The target is a FAS1-like dehydratase domain-containing protein from Pseudomonadota.

Target sequence: MNVPLVTDAWKADWQPMVAAVGRNFDDRPIVFAADRIEYSAVRRWLEPLEFDCALHYDRDVARRHGHEDVVVPVAALPTFALEPMWRPGDVLFDSDARDAQPSRSAVSGIRCGLEPPTTGFFATDLDIDYLLPVTVGDRLAKHGAWLVACEPKETRVGRGAFITWQSQLVNERLDVVARIRTTFFRYNPSPES

Starting minibinder sequence: MHVSIKPEEIEDEETGDRLLRVTARVRDDDDDDETEVTVIVNLKELNRNRRLYDGYPVFRKREDGRRFVILVDKNGLALVLIH

Here is the predicted structure of the unmutated complex.
């Protein structure tokens, strides 16, 4: 058994999360996006960016490159994998406060409940494997929230942990089309100057 | 295709403004070569350039005649489109 030195006692607050590395913290049934990806959705996503790769606009070009249909840009995959956010009758807010947060969000879910309190947070790394192309007509889902690393560490900005989460995007056949790892540093600022 | 993105908050030496330096590395499956692209964003500009995306589209850059777009959110997460 390894017991931290007295000067590293703060790391003990992180040990429940360190011990949980390897767990999937999102074991809900897979919830697919409400709709199949449509030509107009891809076009509207790309037009403000003026991104002019023909694979994303022209079915004939995409088919000449071996795709069944217009290819969805890889940067848009997380958008097209969002689960249905709200339906008539859902309650998203349980408070009238001006700063109330919704009880559920399609873009949340980077916490597991084992973290000690922190006030600071920033991203340090994003690693994505794009494994299979996605085309118009596909329907996507985000699957899983595996805690793959938690490293308590003192840095210039404060004491905290580097935390890496992994999720994947799947199609209706349950093929993994992308694998996403995101690393954040969650910390309490140093009391220094 | 593998994409690795590393954001870093820095300070503009002239103005003291908070800047985000985003380095993206892209490697295609059939190519051992890696394309590296760096952009620098003033964090004030992220609030002004909000769009309908899950991130904030911030910049378009040309590098060696290639087109790319970087989408950056307020936490420093970025997505890269490369032509």
């Amino acid at each position: 058994m390894n017991v931290p030195l007295v000067t590293d006692a703060w790391k003990a607050d992180w040990q429940p999360m360190v011990a949980a590395v390897g767990r999937n913290f999102d074991d809900r049934p897979i919830v697919f996006a409400a709709d199949r990806i449509e030509y107009s959705a891809v076009r509207r996503w790309l037009e403000p960016l003026e991104f002019d790769c023909a694979l994303h606009y022209d079915r004939d070009v995409a088919r000449r490159h071996g795709h069944e249909d217009v290819v969805v840009p890889v940067a848009a995959l997380p958008t097209f994998a969002l689960e249905p956010m709200w339906r008539p009758g859902d309650v998203l807010f349980d408070s009238d406060a001006r700063d109330a947060q919704p009880s559920r969000s399609a873009v949340s879910g980077i916490r597991c409940g084992l973290e000690p309190p922190t006030t600071g947070f920033f991203a340090t790394d994003l690693d994505i494997d794009y494994l299979l192309p996605v085309t118009v007509g596909d329907r996507l889902a985000k699957h899983g929230a595996w805690l793959v690393a938690c490293e308590p560490k003192e840095t210039r900005v404060g004491r905290g942990a580097f935390i890496t989460w992994q999720s994947q995007l799947v199609n209706e056949r349950l093929d993994v089309v992308a694998r996403i790892r995101t690393t954040f540093f969650r910390y309490n600022p140093s009391p220094e100057s | 295709m593998h994409v690795s993105i590393k954001p870093e908050e820095i300070e503009d030496e002239e103005t003291g403004d908070r800047l985000l330096r985003v380095t993206a590395r892209v490697r295609d499956d059939d190519d051992d070569d890696e394309t590296e692209v760096t952009v620098i964003v003033n964090l004030k500009e992220l609030n002004r350039n909000r769009r309908l995306y899950d991130g904030y589209p911030v910049f378009r850059k040309r590098e060696d005649g290639r087109r790319f777009v970087i989408l950056v959110d307020k936490n420093g997460l970025a997505l890269v489109l490369i032509h």

All structures and binding effects described here are computed predictions, not experimental measurements.

## Step 1: K6F/A78M/L81V

The triple replacement K6F/A78M/L81V ranks far lower than the starting design, which remains the reference (the best design so far). In the reference, binder K6 forms a salt bridge with target D125, A78 grazes target L126, and L81 rests against target W45, F51 and A75. The variant cannot be placed reliably on the target. Phenylalanine cannot keep the salt bridge, but the blame cannot be assigned to any one replacement.

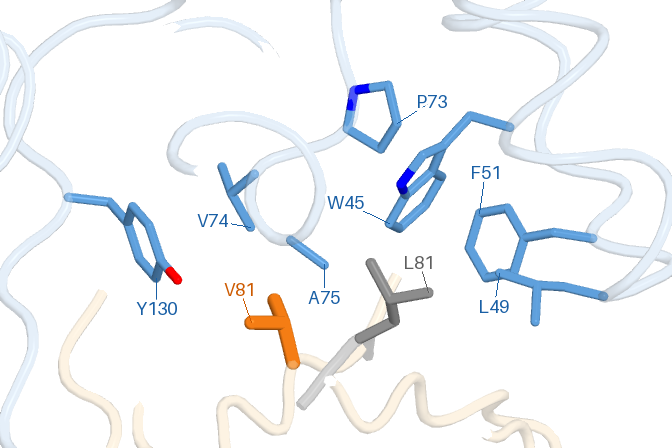
Binder replacement L81V, with the old side chain in gray, the new one in orange, and target residues including W45, F51 and A75 in blue. Here and below, any dashes link polar atoms that lie close in one sampled model; the discussion ignores those that don't recur across predictions.

## Step 2: V3L/I5V/P7K

V3L/I5V/P7K, all in binder strand 1, ranks about level with the reference and is not kept. Binder positions 3 and 5 retain their backbone hydrogen bonds to target I128 and L126 and their packing against target Y130 and L126. Lysine at position 7 supplies the amide hydrogen that proline lacks and pairs with the backbone of target T124. Elsewhere, binder E9 gains contact with target F122, while binder Y53 loses its hydrogen bond to target W45 and its contact with L49. Gains and losses may cancel.

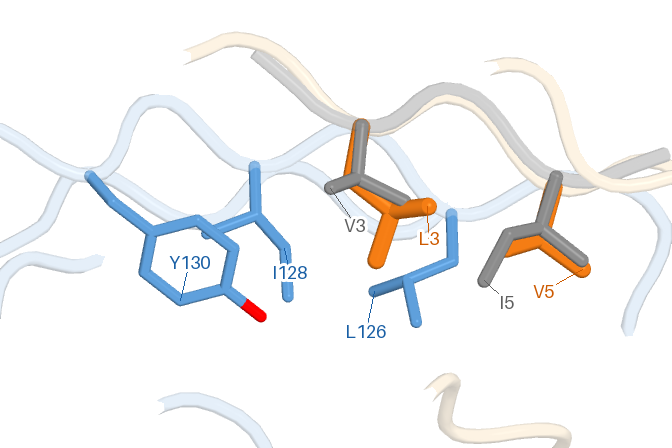
V3L and I5V beside target L126, I128 and Y130.

## Step 3: R60S

R60S is computed to be neutral, and the reference stands. Neither side chain at this strand 4 position holds a lasting contact with the target, which probably explains the indifference. Packing against target L49 passes from binder P57 to V58, and binder H83 gains a hydrogen bond to target D52.

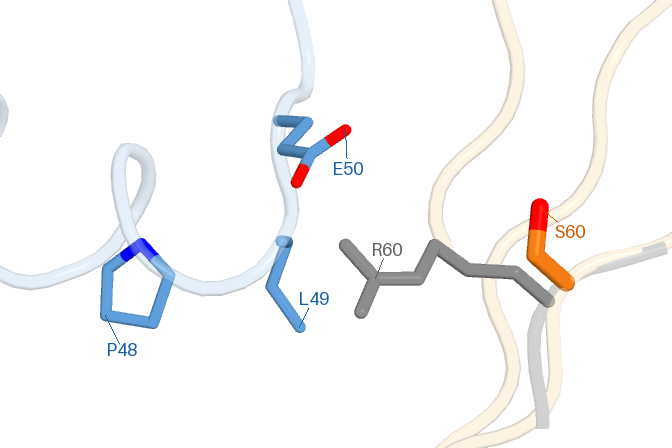
R60S with target P48, L49 and E50.

## Step 4: S4A

S4A is expected to hurt greatly and is discarded. Binder S4, in strand 1, hydrogen-bonds to target D127. Alanine lacks the hydroxyl, and the variant has no dependable binding mode. The starting interface may be marginal enough for one polar contact to matter, although the contacts alone hardly explain so large a drop.

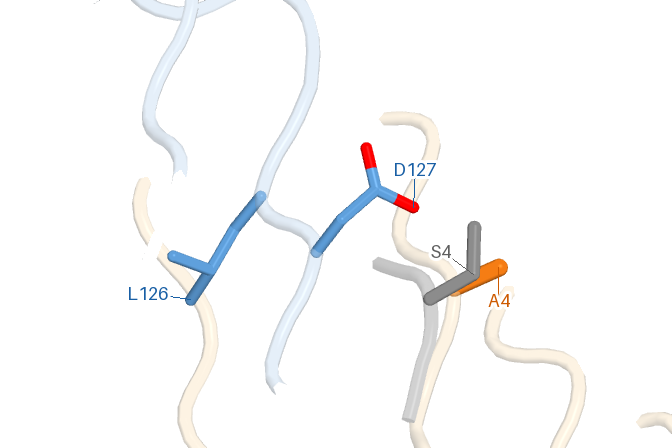
S4A near target L126 and D127, with the variant laid onto the reference pose.

## Step 5: H2V/I5F

With H2V/I5F, the design is far inferior by the score, so the reference is unchanged. Binder H2 lies against target D127 and hydrogen-bonds to target D129 and the I128 backbone, while binder I5 pairs with and leans on target L126. The variant's placement is uncertain. Valine offers no side-chain hydrogen bonds and phenylalanine may crowd the paired strands, so either could be responsible.

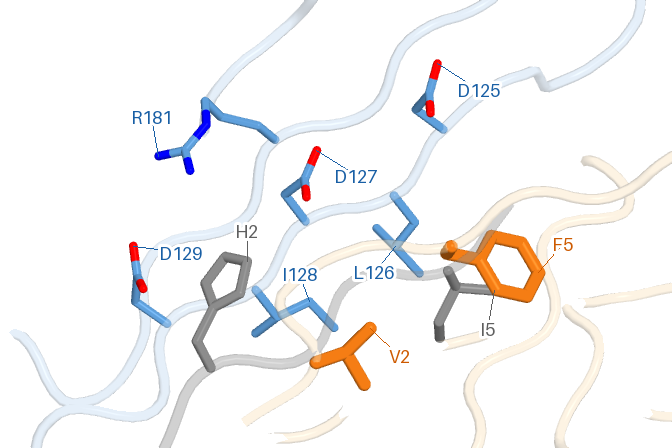
H2V and I5F overlaid on the reference pose, with target D125 through D129 and R181.

## Step 6: P7T

P7T ranks far higher and becomes the reference. Binder P7 only rests against target A123 and T124, whereas T7 forms a backbone hydrogen bond with target T124 and contacts target F122. Binder L20 also reaches F122 and binder L81 meets target L49, although binder P57, R67 and L71 each give up a contact.

Threonine favors β structure and plausibly extends the pairing between the chains. Lysine makes the same backbone bond in step 2, alongside other replacements, without net benefit. The packing of T7 and L20 around the target's aromatic ring may therefore matter too.

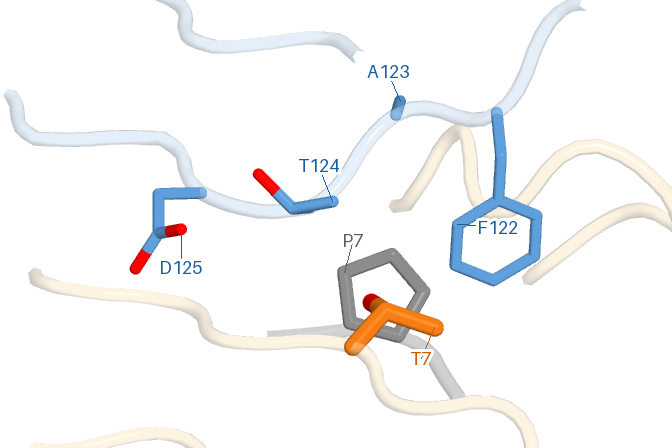
P7T alongside target F122, A123, T124 and D125.

## Step 7: Y53H/L79N

The pair Y53H/L79N is computed to be favorable, and both replacements are carried forward. In a binder loop, H53 preserves tyrosine's hydrogen bond to the target W45 backbone and its packing with target W45 and L49, but not with P48. In strand 6, binder N79 gives up leucine's contact with target W45, stays against target A75 and adds a hydrogen bond to its backbone.

Satisfying that backbone group may be the advantage, though neither replacement is tested alone. The gain comes despite loss of the bond from binder S4 to target D127 and of some packing by binder V69 and L71.

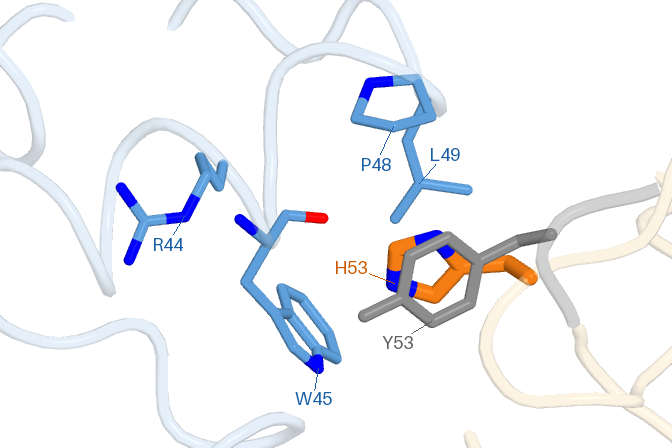
Y53H with target R44, W45, P48 and L49.

## Step 8: R60N/K74R/G76S

R60N/K74R/G76S is computed to be strongly unfavorable and is dropped. Binder R60 by now hydrogen-bonds to the backbone of target L49, and asparagine does the same. Binder K74 and G76 both skim target F122, but their successors do not, and binder T7 and L20 also lose their packing there. Disturbance around F122 is a plausible cause, and new contacts elsewhere do not appear to compensate.

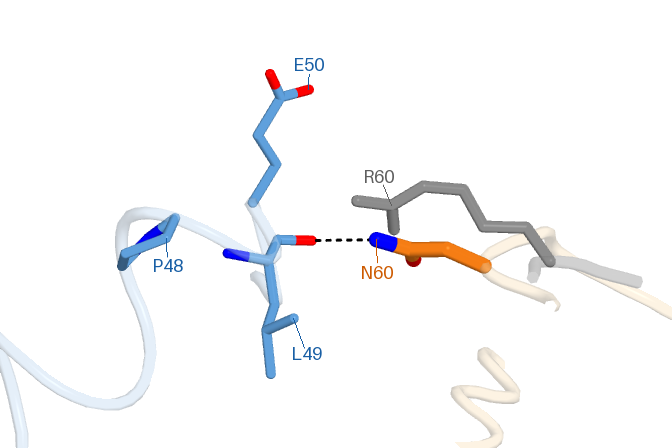
R60N near target P48, L49 and E50.

## Step 9: L52V

L52V ranks lower than the reference and is not retained. Binder L52, in a loop, has no persistent target contact, while valine settles against target P48 and L49. However, binder H53 and V58 lose their packing with target L49, and binder R60 loses its bond to that residue's backbone. The new contact seems to displace a better arrangement.

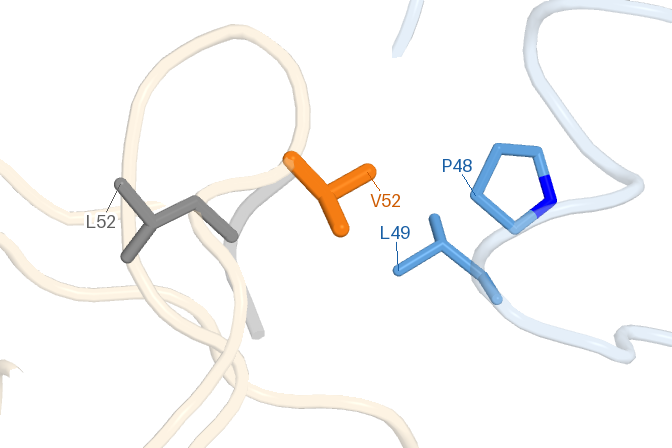
L52V beside target P48 and L49.

## Step 10: L77Q

L77Q is far inferior by the score and is set aside. Binder L77, in strand 6, covers target F121 and A123, but glutamine keeps only A123. Nearby, binder N75 loses both its contact with target F121 and its backbone hydrogen bond with target A123. A polar amide probably suits this hydrophobic patch poorly and loosens the adjoining loop.

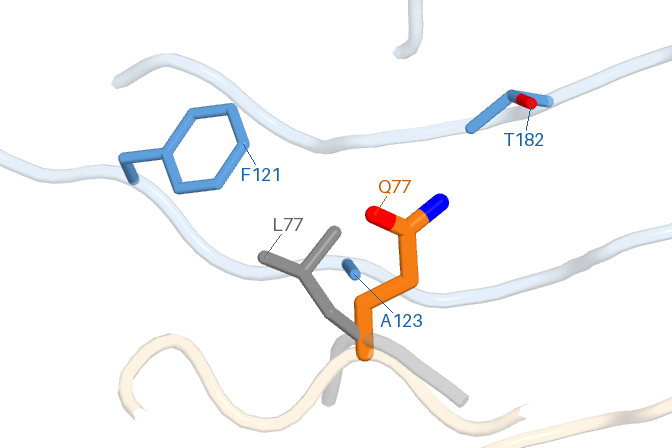
L77Q with target F121, A123 and T182.

## Step 11: N75H/L77M

Together, N75H/L77M are expected to hurt substantially, and neither is kept. Binder H75 reproduces asparagine's contacts with target F121 and A123. Binder M77 stays on target A123 but leaves F121 for target T182 and F184. As in step 10, position 77 loses F121, suggesting that hydrophobic contact elsewhere is no substitute. A cost from histidine cannot be excluded.

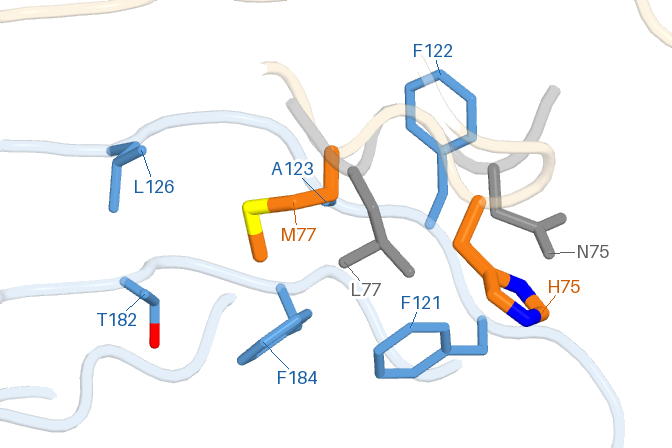
N75H and L77M among target residues including F121, A123, T182 and F184.

## Step 12: D54E/L71M/H83S

D54E/L71M/H83S is superior by the score and becomes the reference. Longer than aspartate by one methylene, binder E54 keeps the hydrogen bond to target W45, lies against that residue and also bonds to target T79. Binder M71 loses leucine's faint contact with target L49, and S83 retains target F51 but not C53.

Binder R51 and R60 both gain salt bridges to target E50, and R51 also bonds to the target P48 backbone. Glutamate's reach and these charge pairs could explain the gain, but the three contributions are not separated.

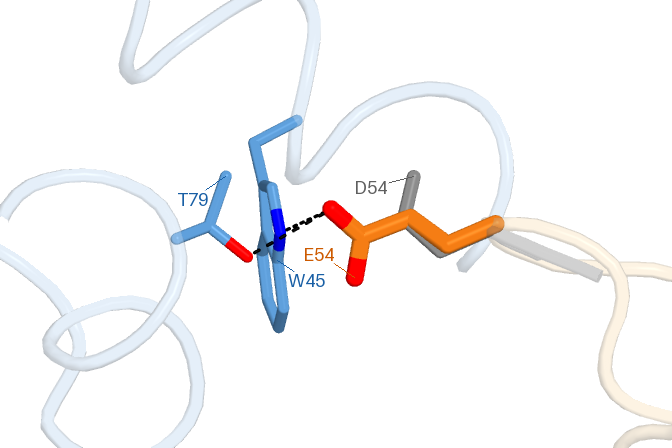
D54E with target W45 and T79.

## Step 13: T7P/D28E

T7P/D28E ranks far lower, leaving the reference in place. Restoring proline removes the backbone hydrogen bond to target T124 and the packing of position 7 against target F122. Binder L77 also slips off target A123. Binder position 28 makes no stable target contact in either form, so proline is the likely cause, mirroring step 6.

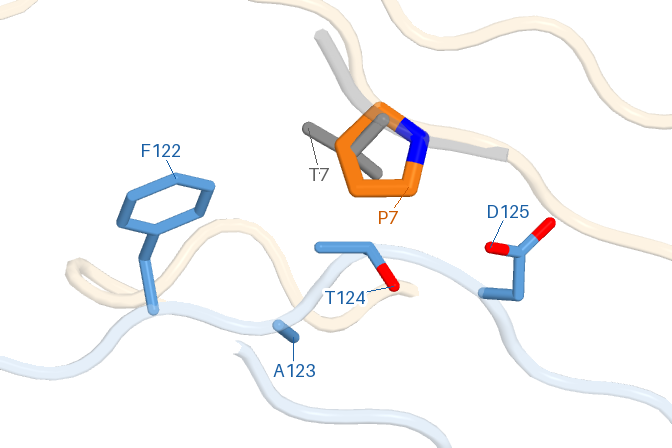
T7P alongside target F122, A123, T124 and D125.

## Step 14: S4A/R60L

S4A/R60L is computed to be unfavorable and is not adopted. Binder S4 now only brushes target L126 and D127, as does alanine, and unlike in step 4 the complex still has a defined pose. Leucine at position 60 forfeits arginine's hydrogen bond to the target L49 backbone and its salt bridge to target E50. Binder R51 loses its bridge too, and packing around target L49 is reshuffled. Position 60, dispensable in step 3, appears to matter once it engages the target.

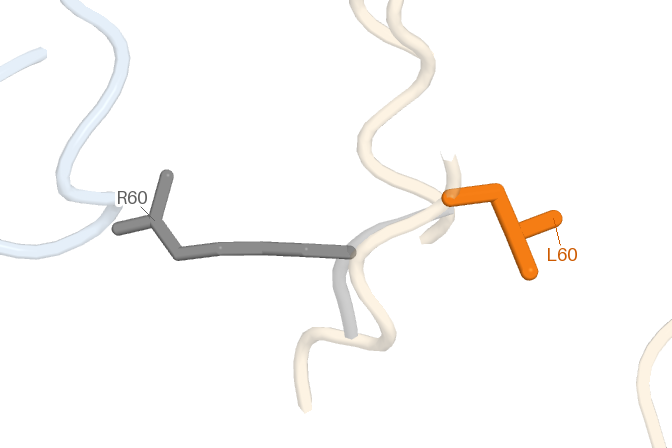
R60L with the reference binder laid onto the new pose and no target residue near enough to draw.

## Step 15: R60Y/L77F/S83H

The combination R60Y/L77F/S83H is expected to hurt, and the reference holds. Binder F77 retains target F121 and A123, and binder H83 regains target C53. Tyrosine at position 60, like leucine, loses the polar links to target L49 and E50. That shared loss is the simplest explanation, although the other replacements may contribute.

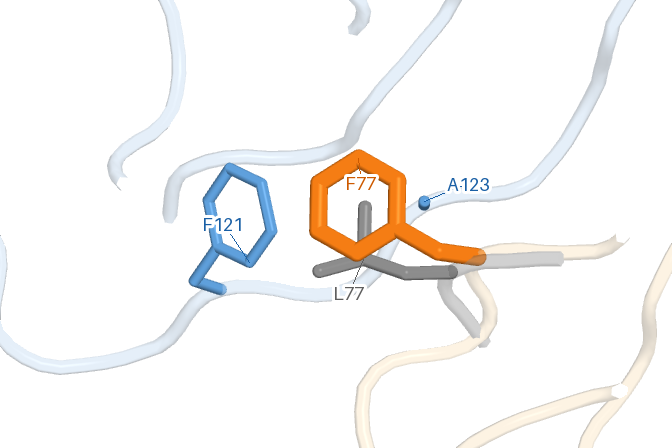
L77F beside target F121 and A123.

## Step 16: I5V/L81V

I5V/L81V is far inferior by the score and is rejected. Binder V5 keeps its backbone bond with target L126 but, unlike in step 2, loses the packing against it. Binder V81 adds target W45 and L49 to its contacts with F51 and A75, yet binder T7 and L20 come away from target F122. Shortening both side chains may shift the binder at the expense of that patch.

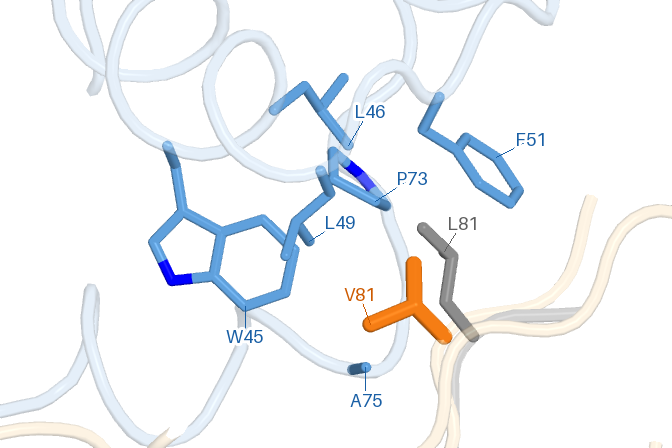
L81V among target residues including W45, L49, F51 and A75.

## Step 17: E9S

E9S ranks far lower and is not carried forward. Binder E9, in strand 1, lies just within reach of target F122 and R156, whereas serine holds no lasting contact. Binder T7 and L20 again lose target F122, and binder R51 loses its salt bridge to target E50, although binder R62 gains one with target D52. Glutamate may help position the strand, perhaps through attraction to target R156, but its slight direct contacts do not explain the size of the effect.

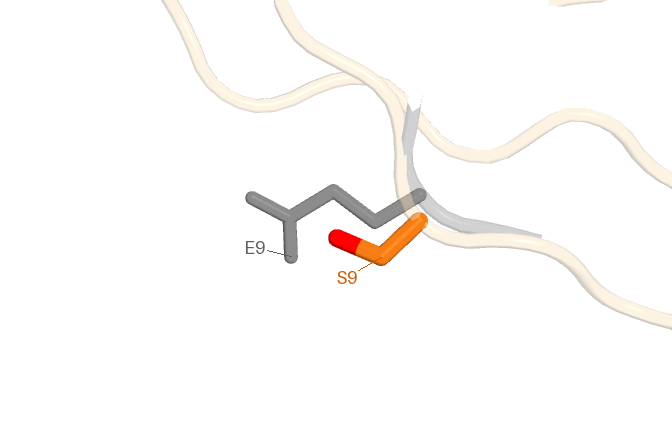
E9S, with no target residue close enough to be shown.

## Final design and target preferences

The best design is the reference from step 12. It carries P7T/Y53H/D54E/L71M/L79N/H83S, ranks far higher than the start and has a confidently predicted interface.

Final sequence: MHVSIKTEEIEDEETGDRLLRVTARVRDDDDDDETEVTVIVNLKELNRNRRLHEGYPVFRKREDGRRFVIMVDKNGLANVLIS

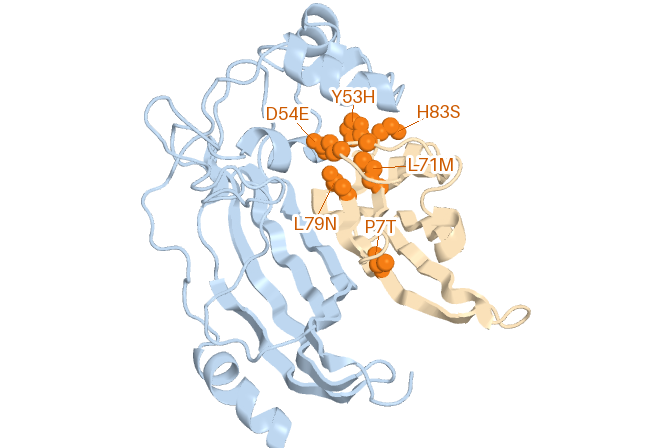
The final complex, with the target in pale blue, the binder in pale orange and side chains that differ from the start as orange spheres.

The predictions favor a binder strand that pairs with the target backbone from T124 to Y130, through binder M1, V3, I5 and T7. Along it, binder H2 and K6 provide a hydrogen bond and a positive charge for target D129 and D125. Position 7 does best with threonine, which offers a free backbone amide and joins binder L20 against target F122. Next to that patch, the models favor leucine at binder position 77 against target F121, binder N75 paired with target A123, and glutamate at binder position 9.

Around target W45, L49, F51 and A75, the favored binder combines hydrophobic V58, V69 and L81 with H53, E54 and N79, which both pack and hydrogen-bond. Arginines at binder positions 51, 60 and 67 complement target E50 and D52.

The predictions argue against proline at binder position 7, serine at 9, valine at 52, glutamine at 77, and shortening positions 5 and 81 together. They also disfavor variants that remove S4 or R60 while these residues bond to the target. Added contacts alone are a poor guide, since variants that gain them while losing packing against target F121 or F122 consistently rank far lower.